Designing a nanobody against CyaY

The target is the bacterial iron-sulfur cluster assembly protein CyaY: MDQHEFMQLADQCLARAAAWLEQLDPDEVDYLTGDGVLTMEFGDGSRFVLSRQSATSQIWLAASAAGLHYTYDAASRQWLDDKHGDQLFSRLNKLVADKLGHPVAQ

The starting nanobody, numbered sequentially along its chain, is: EVQLQESGGGLVQAGGSLRLSCAASGSIFGINFMGWYRQAPGKQREVVAVIFVVGVTAYVDSVKGRFTISRDNAKNTVYLQMNSLKPEDTAVYYCNVEFADRDRPPEWGKGTLVTVSS

Folding the sequences together gives this model.
Amino acid sequence: MDQHEFMQLADQCLARAAAWLEQLDPDEVDYLTGDGVLTMEFGDGSRFVLSRQSATSQIWLAASAAGLHYTYDAASRQWLDDKHGDQLFSRLNKLVADKLGHPVAQ
Amino acid sequence: EVQLQESGGGLVQAGGSLRLSCAASGSIFGINFMGWYRQAPGKQREVVAVIFVVGVTAYVDSVKGRFTISRDNAKNTVYLQMNSLKPEDTAVYYCNVEFADRDRPPEWGKGTLVTVSS
């Protein structure tokens, strides 16, 4: 994957995450976007970070000390982790729901 | 342009500790994050740990609880404290910087060798 294509896909990934977070209660989780990074802030002061890593053409999710990294799979059009093929947005939904203590919209 | 200088590598017995340093100089504003990658002989380079400008840190599973990344903003230096080292940690460790400006390519250090003997 060339870097131009990666940057476009990464922008779309972060934009999708932001659009999803906007549907949630900002009193439970707020978010801030920067160039290539999205920071989630929870009521207890903890944060998750979703960031592009252009050096490896990956998306990195830093959540509860875990560093999860995802590569875009063109066949499925999904960001998949490198070990078991878990989808980024499924994992992110679960991690946020676990942090909030209740299910959240997909 | 940014220059990255790693130091602190060497030979250590399994169970031992090392502290890597990466000093950044030059055009250092606009950094999104810094991190450590490693490459073992015959393997692809892998991310080890990152620290974002907001202070959030993250680690690959194989080093969690053993490695700690930290930053000294006054010195523009990132550290990797490596405890409970295993032979599997043997690799060349590279410092990396990612910039917020998408038109600035990431920069890499030249690497520092860590060898963990059994």
């Amino acid at each position: 994957m060339d870097q131009h294509e990666f940057m476009q896909l990464a922008d779309q990934c972060l934009a999708r995450a932001a659009a999803w977070l906007e549907q949630l209660d900002p009193d439970e989780v707020d978010y801030l976007t920067g160039d290539g990074v999205l920071t989630m802030e929870f009521g207890d002061g903890s944060r998750f970070v979703l960031s592009r890593q252009s050096a490896t053409s990956q998306i990195w999710l830093a959540a509860s000390a875990a560093g999860l990294h995802y590569t875009y799979d063109a066949a499925s059009r999904q960001w998949l982790d490198d070990k078991h093929g878990d989808q980024l947005f499924s994992r992110l939904n679960k991690l946020v729901a676990d942090k909030l203590g209740h299910p959240v919209a997909q | 342009e940014v220059q990255l200088q790693e130091s602190g590598g060497g030979l250590v017995q399994a169970g031992g500790s090392l502290r890597l340093s990466c000093a950044a100089s030059g055009s250092i504003f606009g950094i999104n994050f810094m991190g450590w990658y490693r490459q073992a002989p015959g393997k692809q380079r892998e991310v080890v740990a990152v620290i974002f400008v907001v202070g959030v840190t993250a680690y690959v599973d194989s080093v969690k609880g053993r490695f700690t990344i930290s930053r000294d903003n006054a010195k523009n230096t990132v550290y990797l404290q490596m405890n409970s080292l295993k032979p599997e940690d043997t690799a060349v460790y590279y410092c990396n910087v990612e910039f917020a400006d998408r038109d600035r390519p990431p920069e890499w250090g030249k690497g520092t060798l860590v060898t963990v003997s059994s």

All structures and binding outcomes here are computed predictions, with nothing measured in the lab.

1. The first candidate is Y59W. The binder's Tyr59, in CDR2, makes a backbone-to-backbone hydrogen bond with the target's Gly67. Predicted affinity is lower than for the reference, meaning the best design so far. Tryptophan keeps that bond and adds packing against the target's Ala65, so the contacts don't explain the drop. Tyr59 stays.

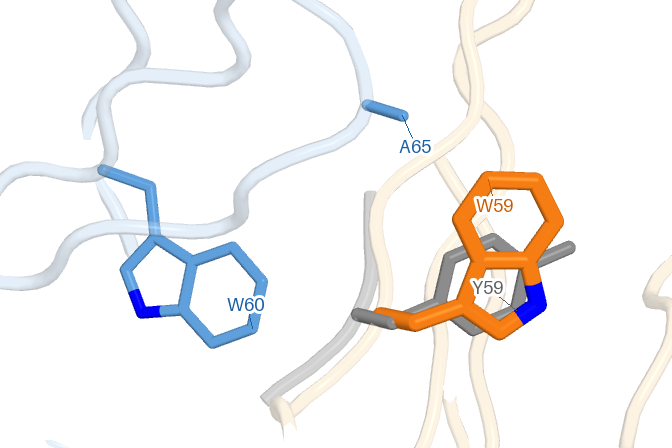
Y59W beside the target's Trp60 and Ala65, with the old side chain in gray, the new one in orange and target residues in blue. Only one of the repeated predictions is pictured each time, with dashes for its possible hydrogen bonds; a bond that most other predictions lack is treated as absent in the text.

2. N32R replaces a CDR1 asparagine that only grazes the target's Asp35, Gly36, Val37 and Ser51. The modelled interaction suffers. The variant has no reliable placement on the target, perhaps because a long, charged arginine is hard to accommodate here. Asn32 is kept.

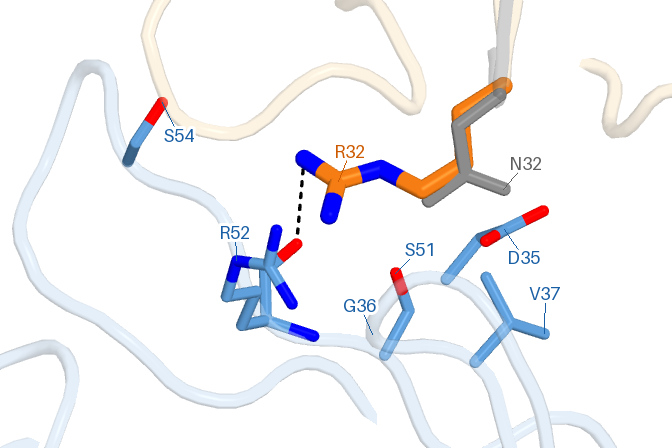
N32R with the target's Asp35, Gly36, Val37, Ser51, Arg52 and Ser54.

3. N96I changes a CDR3 residue that just brushes the target's Ala55. The binder is predicted to be neither tighter nor looser. Isoleucine is equally peripheral. Elsewhere, the binder's Asp61 gains a salt bridge to the target's Lys83, while its Glu98 stops packing against the target's Gln53. The reference is unchanged.

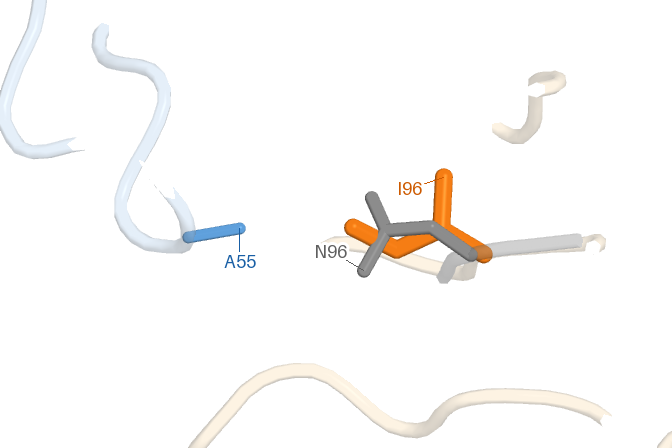
N96I beside the target's Ala55.

4. F52D replaces a CDR2 phenylalanine that rests on Val49 and Ser51, in a strand of the target. The complex is predicted to bind far less tightly than the reference, and the replacement is dropped. No convincing binding arrangement emerges. Aspartate probably both removes the ring's broad contact and puts a charge against a partly nonpolar surface.

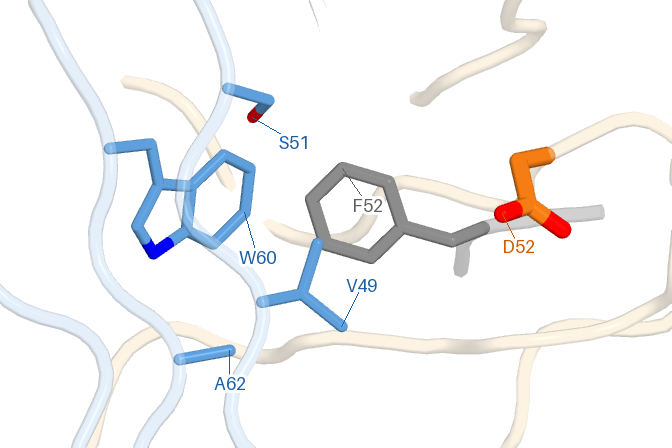
F52D with the target's Val49, Ser51, Trp60 and Ala62.

5. R102H alters a CDR3 arginine that lies against Met7 and forms a salt bridge with Asp11, both in a target helix. Computed binding deteriorates. Histidine still reaches Met7 but loses the salt bridge, the likely cost of a shorter, mostly uncharged side chain. Arg102 remains.

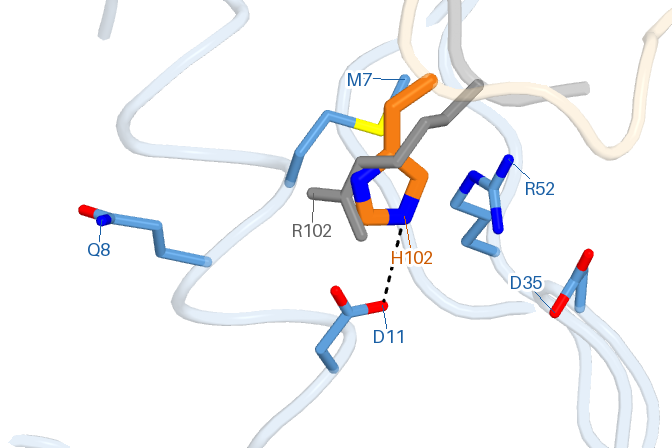
R102H with the target's Met7, Gln8, Asp11, Asp35 and Arg52.

6. A100P changes a CDR3 alanine whose backbone hydrogen-bonds to the target's Arg52. Predicted affinity stays level with the reference. Proline preserves the bond and touches the target's Asp35. The binder's Asn32 and Glu98 gain hydrogen bonds and its Asp61 gains a salt bridge, but its Val54 loses a backbone bond to the target's Arg47. These shifts may offset one another, and proline is not adopted.

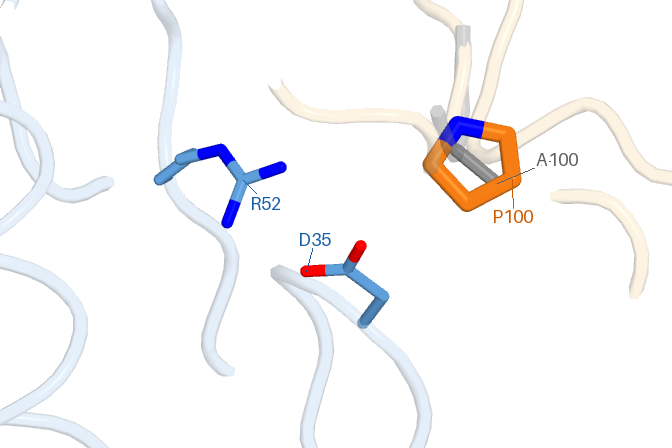
A100P beside the target's Asp35 and Arg52.

7. Y59F removes the hydroxyl from the CDR2 tyrosine whose backbone pairs with the target's Gly67. Expected affinity is similar to that of the reference. The backbone bond survives, suggesting that the hydroxyl contributes little. Tyrosine stays.

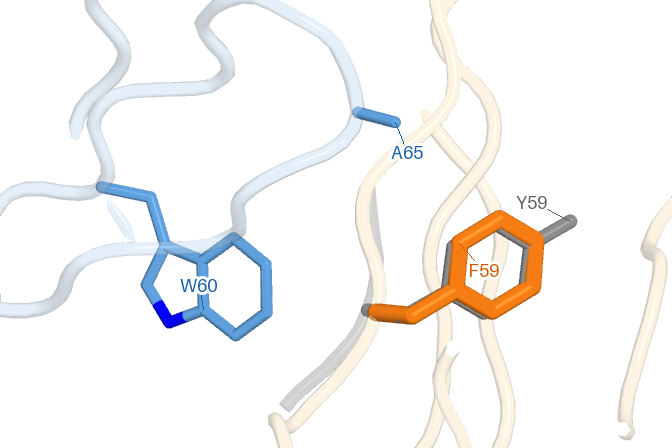
Y59F beside the target's Trp60 and Ala65.

8. F52Y adds a hydroxyl to the CDR2 ring lying over the target's Val49 and Ser51. The predicted interaction benefits, and this candidate becomes the reference. Tyrosine retains the packing and adds a hydrogen bond to Ser51, so it seems to suit both the nonpolar valine and the polar serine. Other new contacts may help too: the binder's Asn32 bonds to the backbone of the target's Asp35 and packs against its Val37, and the binder's Glu98 forms a salt bridge with the target's Arg52.

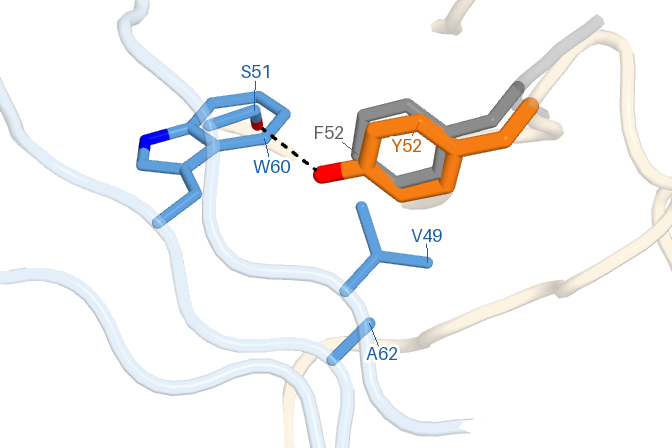
F52Y with the target's Val49, Ser51, Trp60 and Ala62.

9. A100M lengthens the CDR3 residue whose backbone bonds to the target's Arg52. The result is a looser binder in the prediction. Methionine only skims the target's Asp35 and Arg52, and the backbone bond disappears. Although the binder's Arg102 picks up contacts with Asp35, its Asn32 loses the hydrogen bond there and its Glu98 loses the salt bridge. Since the compact proline was tolerated earlier, the longer side chain may be disturbing this polar network. Ala100 is retained.

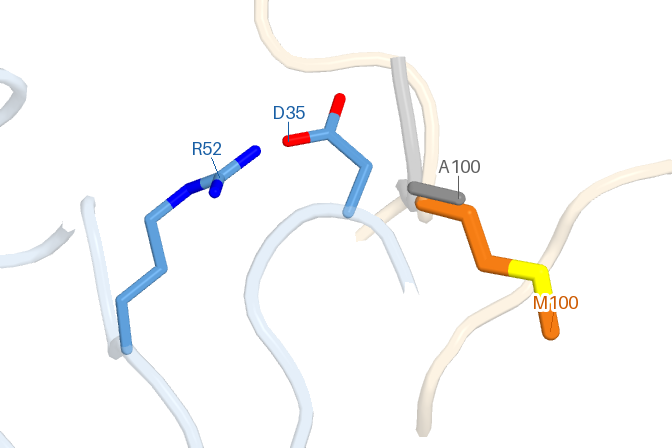
A100M beside the target's Asp35 and Arg52.

10. N96V revisits the CDR3 asparagine in glancing contact with the target's Ala55. The complex is expected to bind about as tightly as the reference, which stays in place. Valine also makes little contact. The binder's Tyr37 gains packing with the target's Ala55 and Thr56, and its Lys64 bonds to the backbone of the target's Ser64, but the Glu98 salt bridge is lost. Position 96 seems too marginal for either hydrophobic replacement to matter.

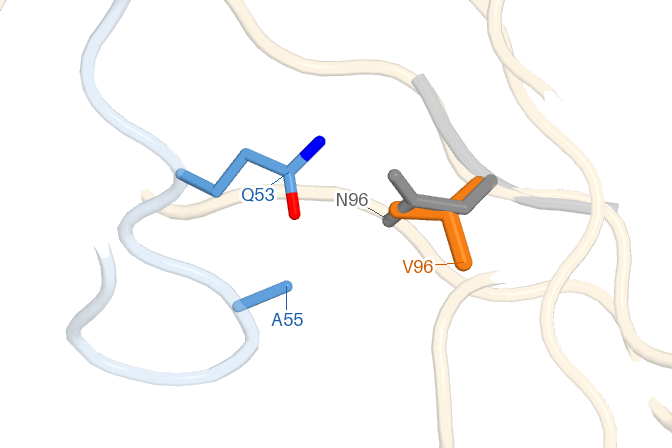
N96V beside the target's Gln53 and Ala55.

11. Y52T replaces the CDR2 tyrosine that covers the target's Val49 and Ser51 and hydrogen-bonds to the latter. Predicted binding deteriorates sharply, so Tyr52 stays. The variant's position on the target becomes uncertain. Threonine has a hydroxyl too, but probably lacks the reach and surface of the ring.

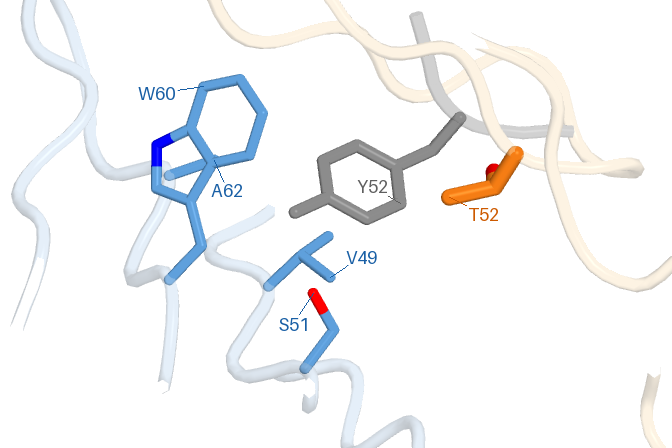
Y52T with the target's Val49, Ser51, Trp60 and Ala62.

12. Y52S puts serine in place of the same tyrosine over the target's Val49 and Ser51. Computed affinity sinks far below the reference, and the candidate is set aside. No dependable complex appears, again suggesting that a hydroxyl cannot substitute for aromatic packing.

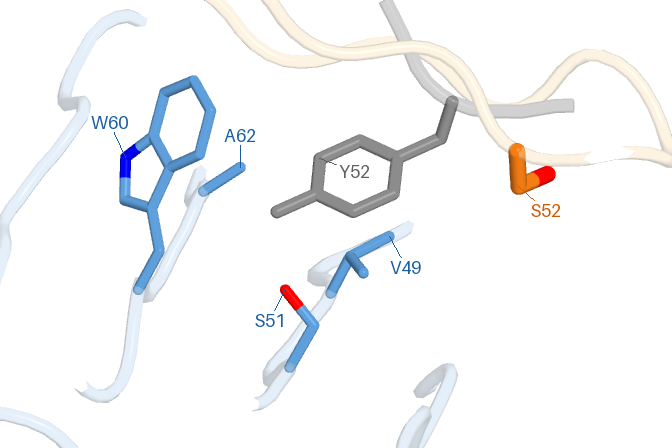
Y52S with the target's Val49, Ser51, Trp60 and Ala62.

13. Y52P swaps the tyrosine, with its contacts to the target's Val49 and Ser51, for proline. Predicted affinity is much lower than for the reference. The binder has no well-defined docking position. Proline's small ring likely cannot cover the same surface, and it may also strain the CDR2 backbone. Tyrosine is kept.

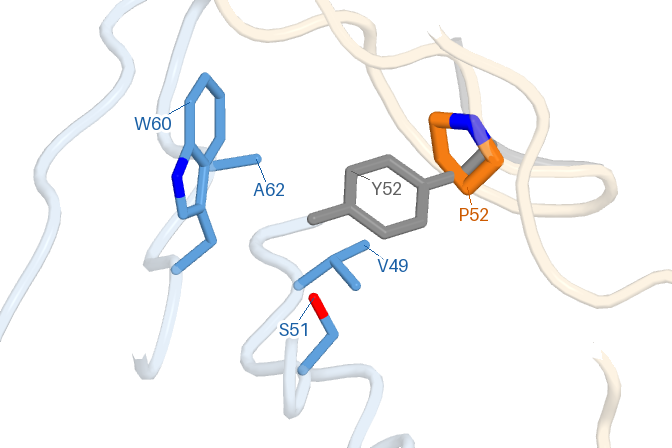
Y52P with the target's Val49, Ser51, Trp60 and Ala62.

14. V53S changes a CDR2 valine that has no consistent contact with the target. The modelled interaction benefits, and the reference now carries Ser53 alongside Tyr52. Serine makes no lasting contact either, so the interface doesn't explain the gain. A small polar residue might be more comfortable in this loop, but that is conjecture.

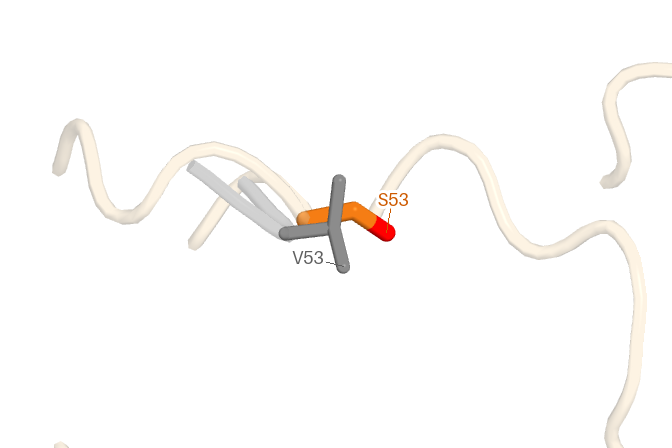
V53S, with no target residue close enough to be drawn.

15. P106F replaces a CDR3 proline that sits against Ala55 in a target loop. The binder is predicted to be tighter, and Phe106 joins the reference. The larger ring covers the target's Ser54 as well as Ala55, while the binder's neighboring Pro105 now packs against the target's Met7 and Ser54. This broader contact probably outweighs a new proximity between two positive charges, the binder's Arg102 and the target's Arg52.

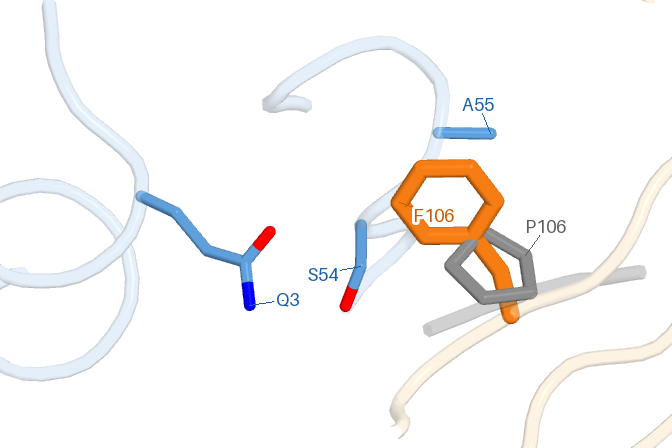
P106F with the target's Gln3, Ser54 and Ala55.

16. R102L replaces the CDR3 arginine that pairs with the target's Asp11 and now also sits near its Arg52. The complex is expected to bind less tightly than the reference. Leucine packs against the target's Met7 and removes the like-charge pairing, but gives up the salt bridge. As with histidine, touching Met7 apparently cannot make up for that loss. Arg102 stays.

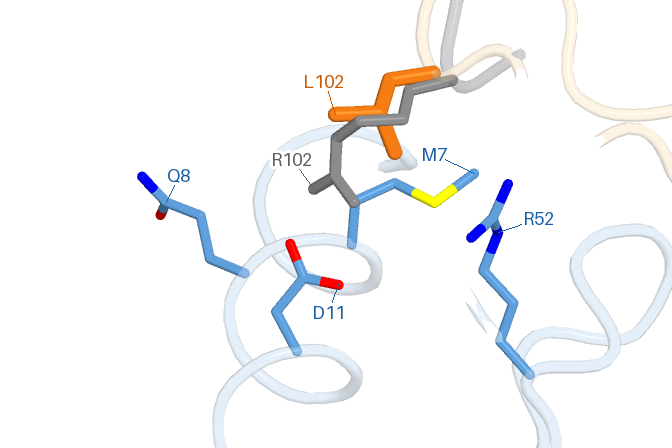
R102L with the target's Met7, Gln8, Asp11 and Arg52.

17. Y52K puts lysine where the CDR2 tyrosine meets the target's Val49 and Ser51. Modelled binding deteriorates greatly, and the replacement is discarded. The variant cannot be placed with confidence. Lysine is long but flexible and charged, which suggests that this site needs a flat aromatic face as well as reach.

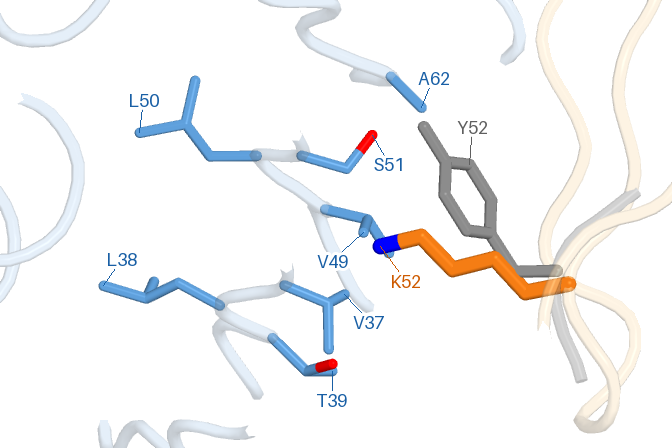
Y52K laid onto the earlier design's pose, with the target's Val37, Leu38, Thr39, Val49, Leu50, Ser51 and Ala62.

18. E98D shortens a CDR3 glutamate that forms a salt bridge with the target's Arg52, packs against its Ser54, and hydrogen-bonds to that serine's side chain and backbone. Predicted affinity falls far below the reference. Of these contacts, aspartate keeps only the bond to the Ser54 backbone, and the binder's Pro105 also loses its packing there. The charge is the same, so the missing methylene likely leaves the carboxylate short of its partners. Glu98 is retained.

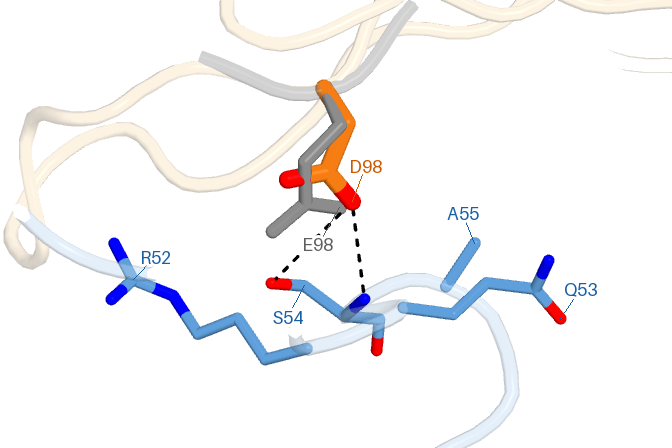
E98D with the target's Arg52, Gln53, Ser54 and Ala55.

The best design combines F52Y, V53S and P106F. It has a confidently modelled interface and is predicted to bind far better than the starting nanobody: EVQLQESGGGLVQAGGSLRLSCAASGSIFGINFMGWYRQAPGKQREVVAVIYSVGVTAYVDSVKGRFTISRDNAKNTVYLQMNSLKPEDTAVYYCNVEFADRDRPFEWGKGTLVTVSS

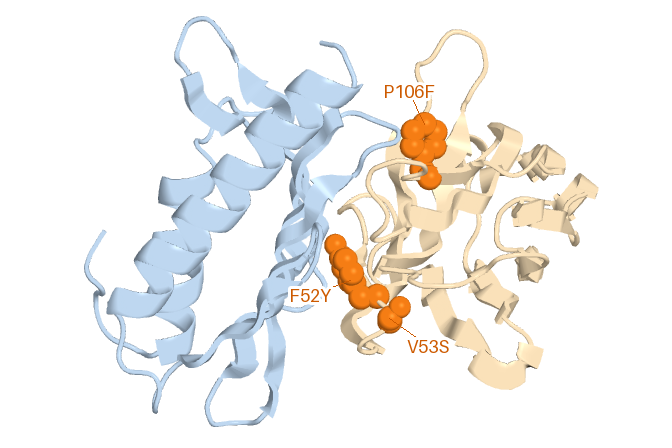
The final complex, with the target in pale blue, the binder in pale orange and the side chains that differ from the start as orange spheres.

What does CyaY want from this binder? The predictions favor an aromatic ring at binder position 52 over the target's Val49 and Ser51, preferably tyrosine for its extra hydrogen bond. Around it, the binder's Val47, Val50, Val56 and Ala58 pack on the target's strands, mainly at Trp60, Val49 and Ala62, though these binder positions were not varied.

In CDR3, the predictions favor long charged side chains: glutamate at 98 to reach the target's Arg52 and Ser54, and arginine at 102 to reach its Asp11. They also favor phenylalanine over proline at 106, covering the target's Ser54 and Ala55, and a compact residue at 100 that preserves the backbone bond to the target's Arg52. In CDR2, serine is preferred to valine at 53 for reasons that remain unclear. Position 59 tolerates tyrosine or phenylalanine, and 96 tolerates asparagine, valine or isoleucine.

The predictions argue most strongly against a nonaromatic residue at binder position 52 or a shorter acid at 98. They also disfavor giving up the positive charge at 102, or adding bulk with arginine at 32, tryptophan at 59 or methionine at 100.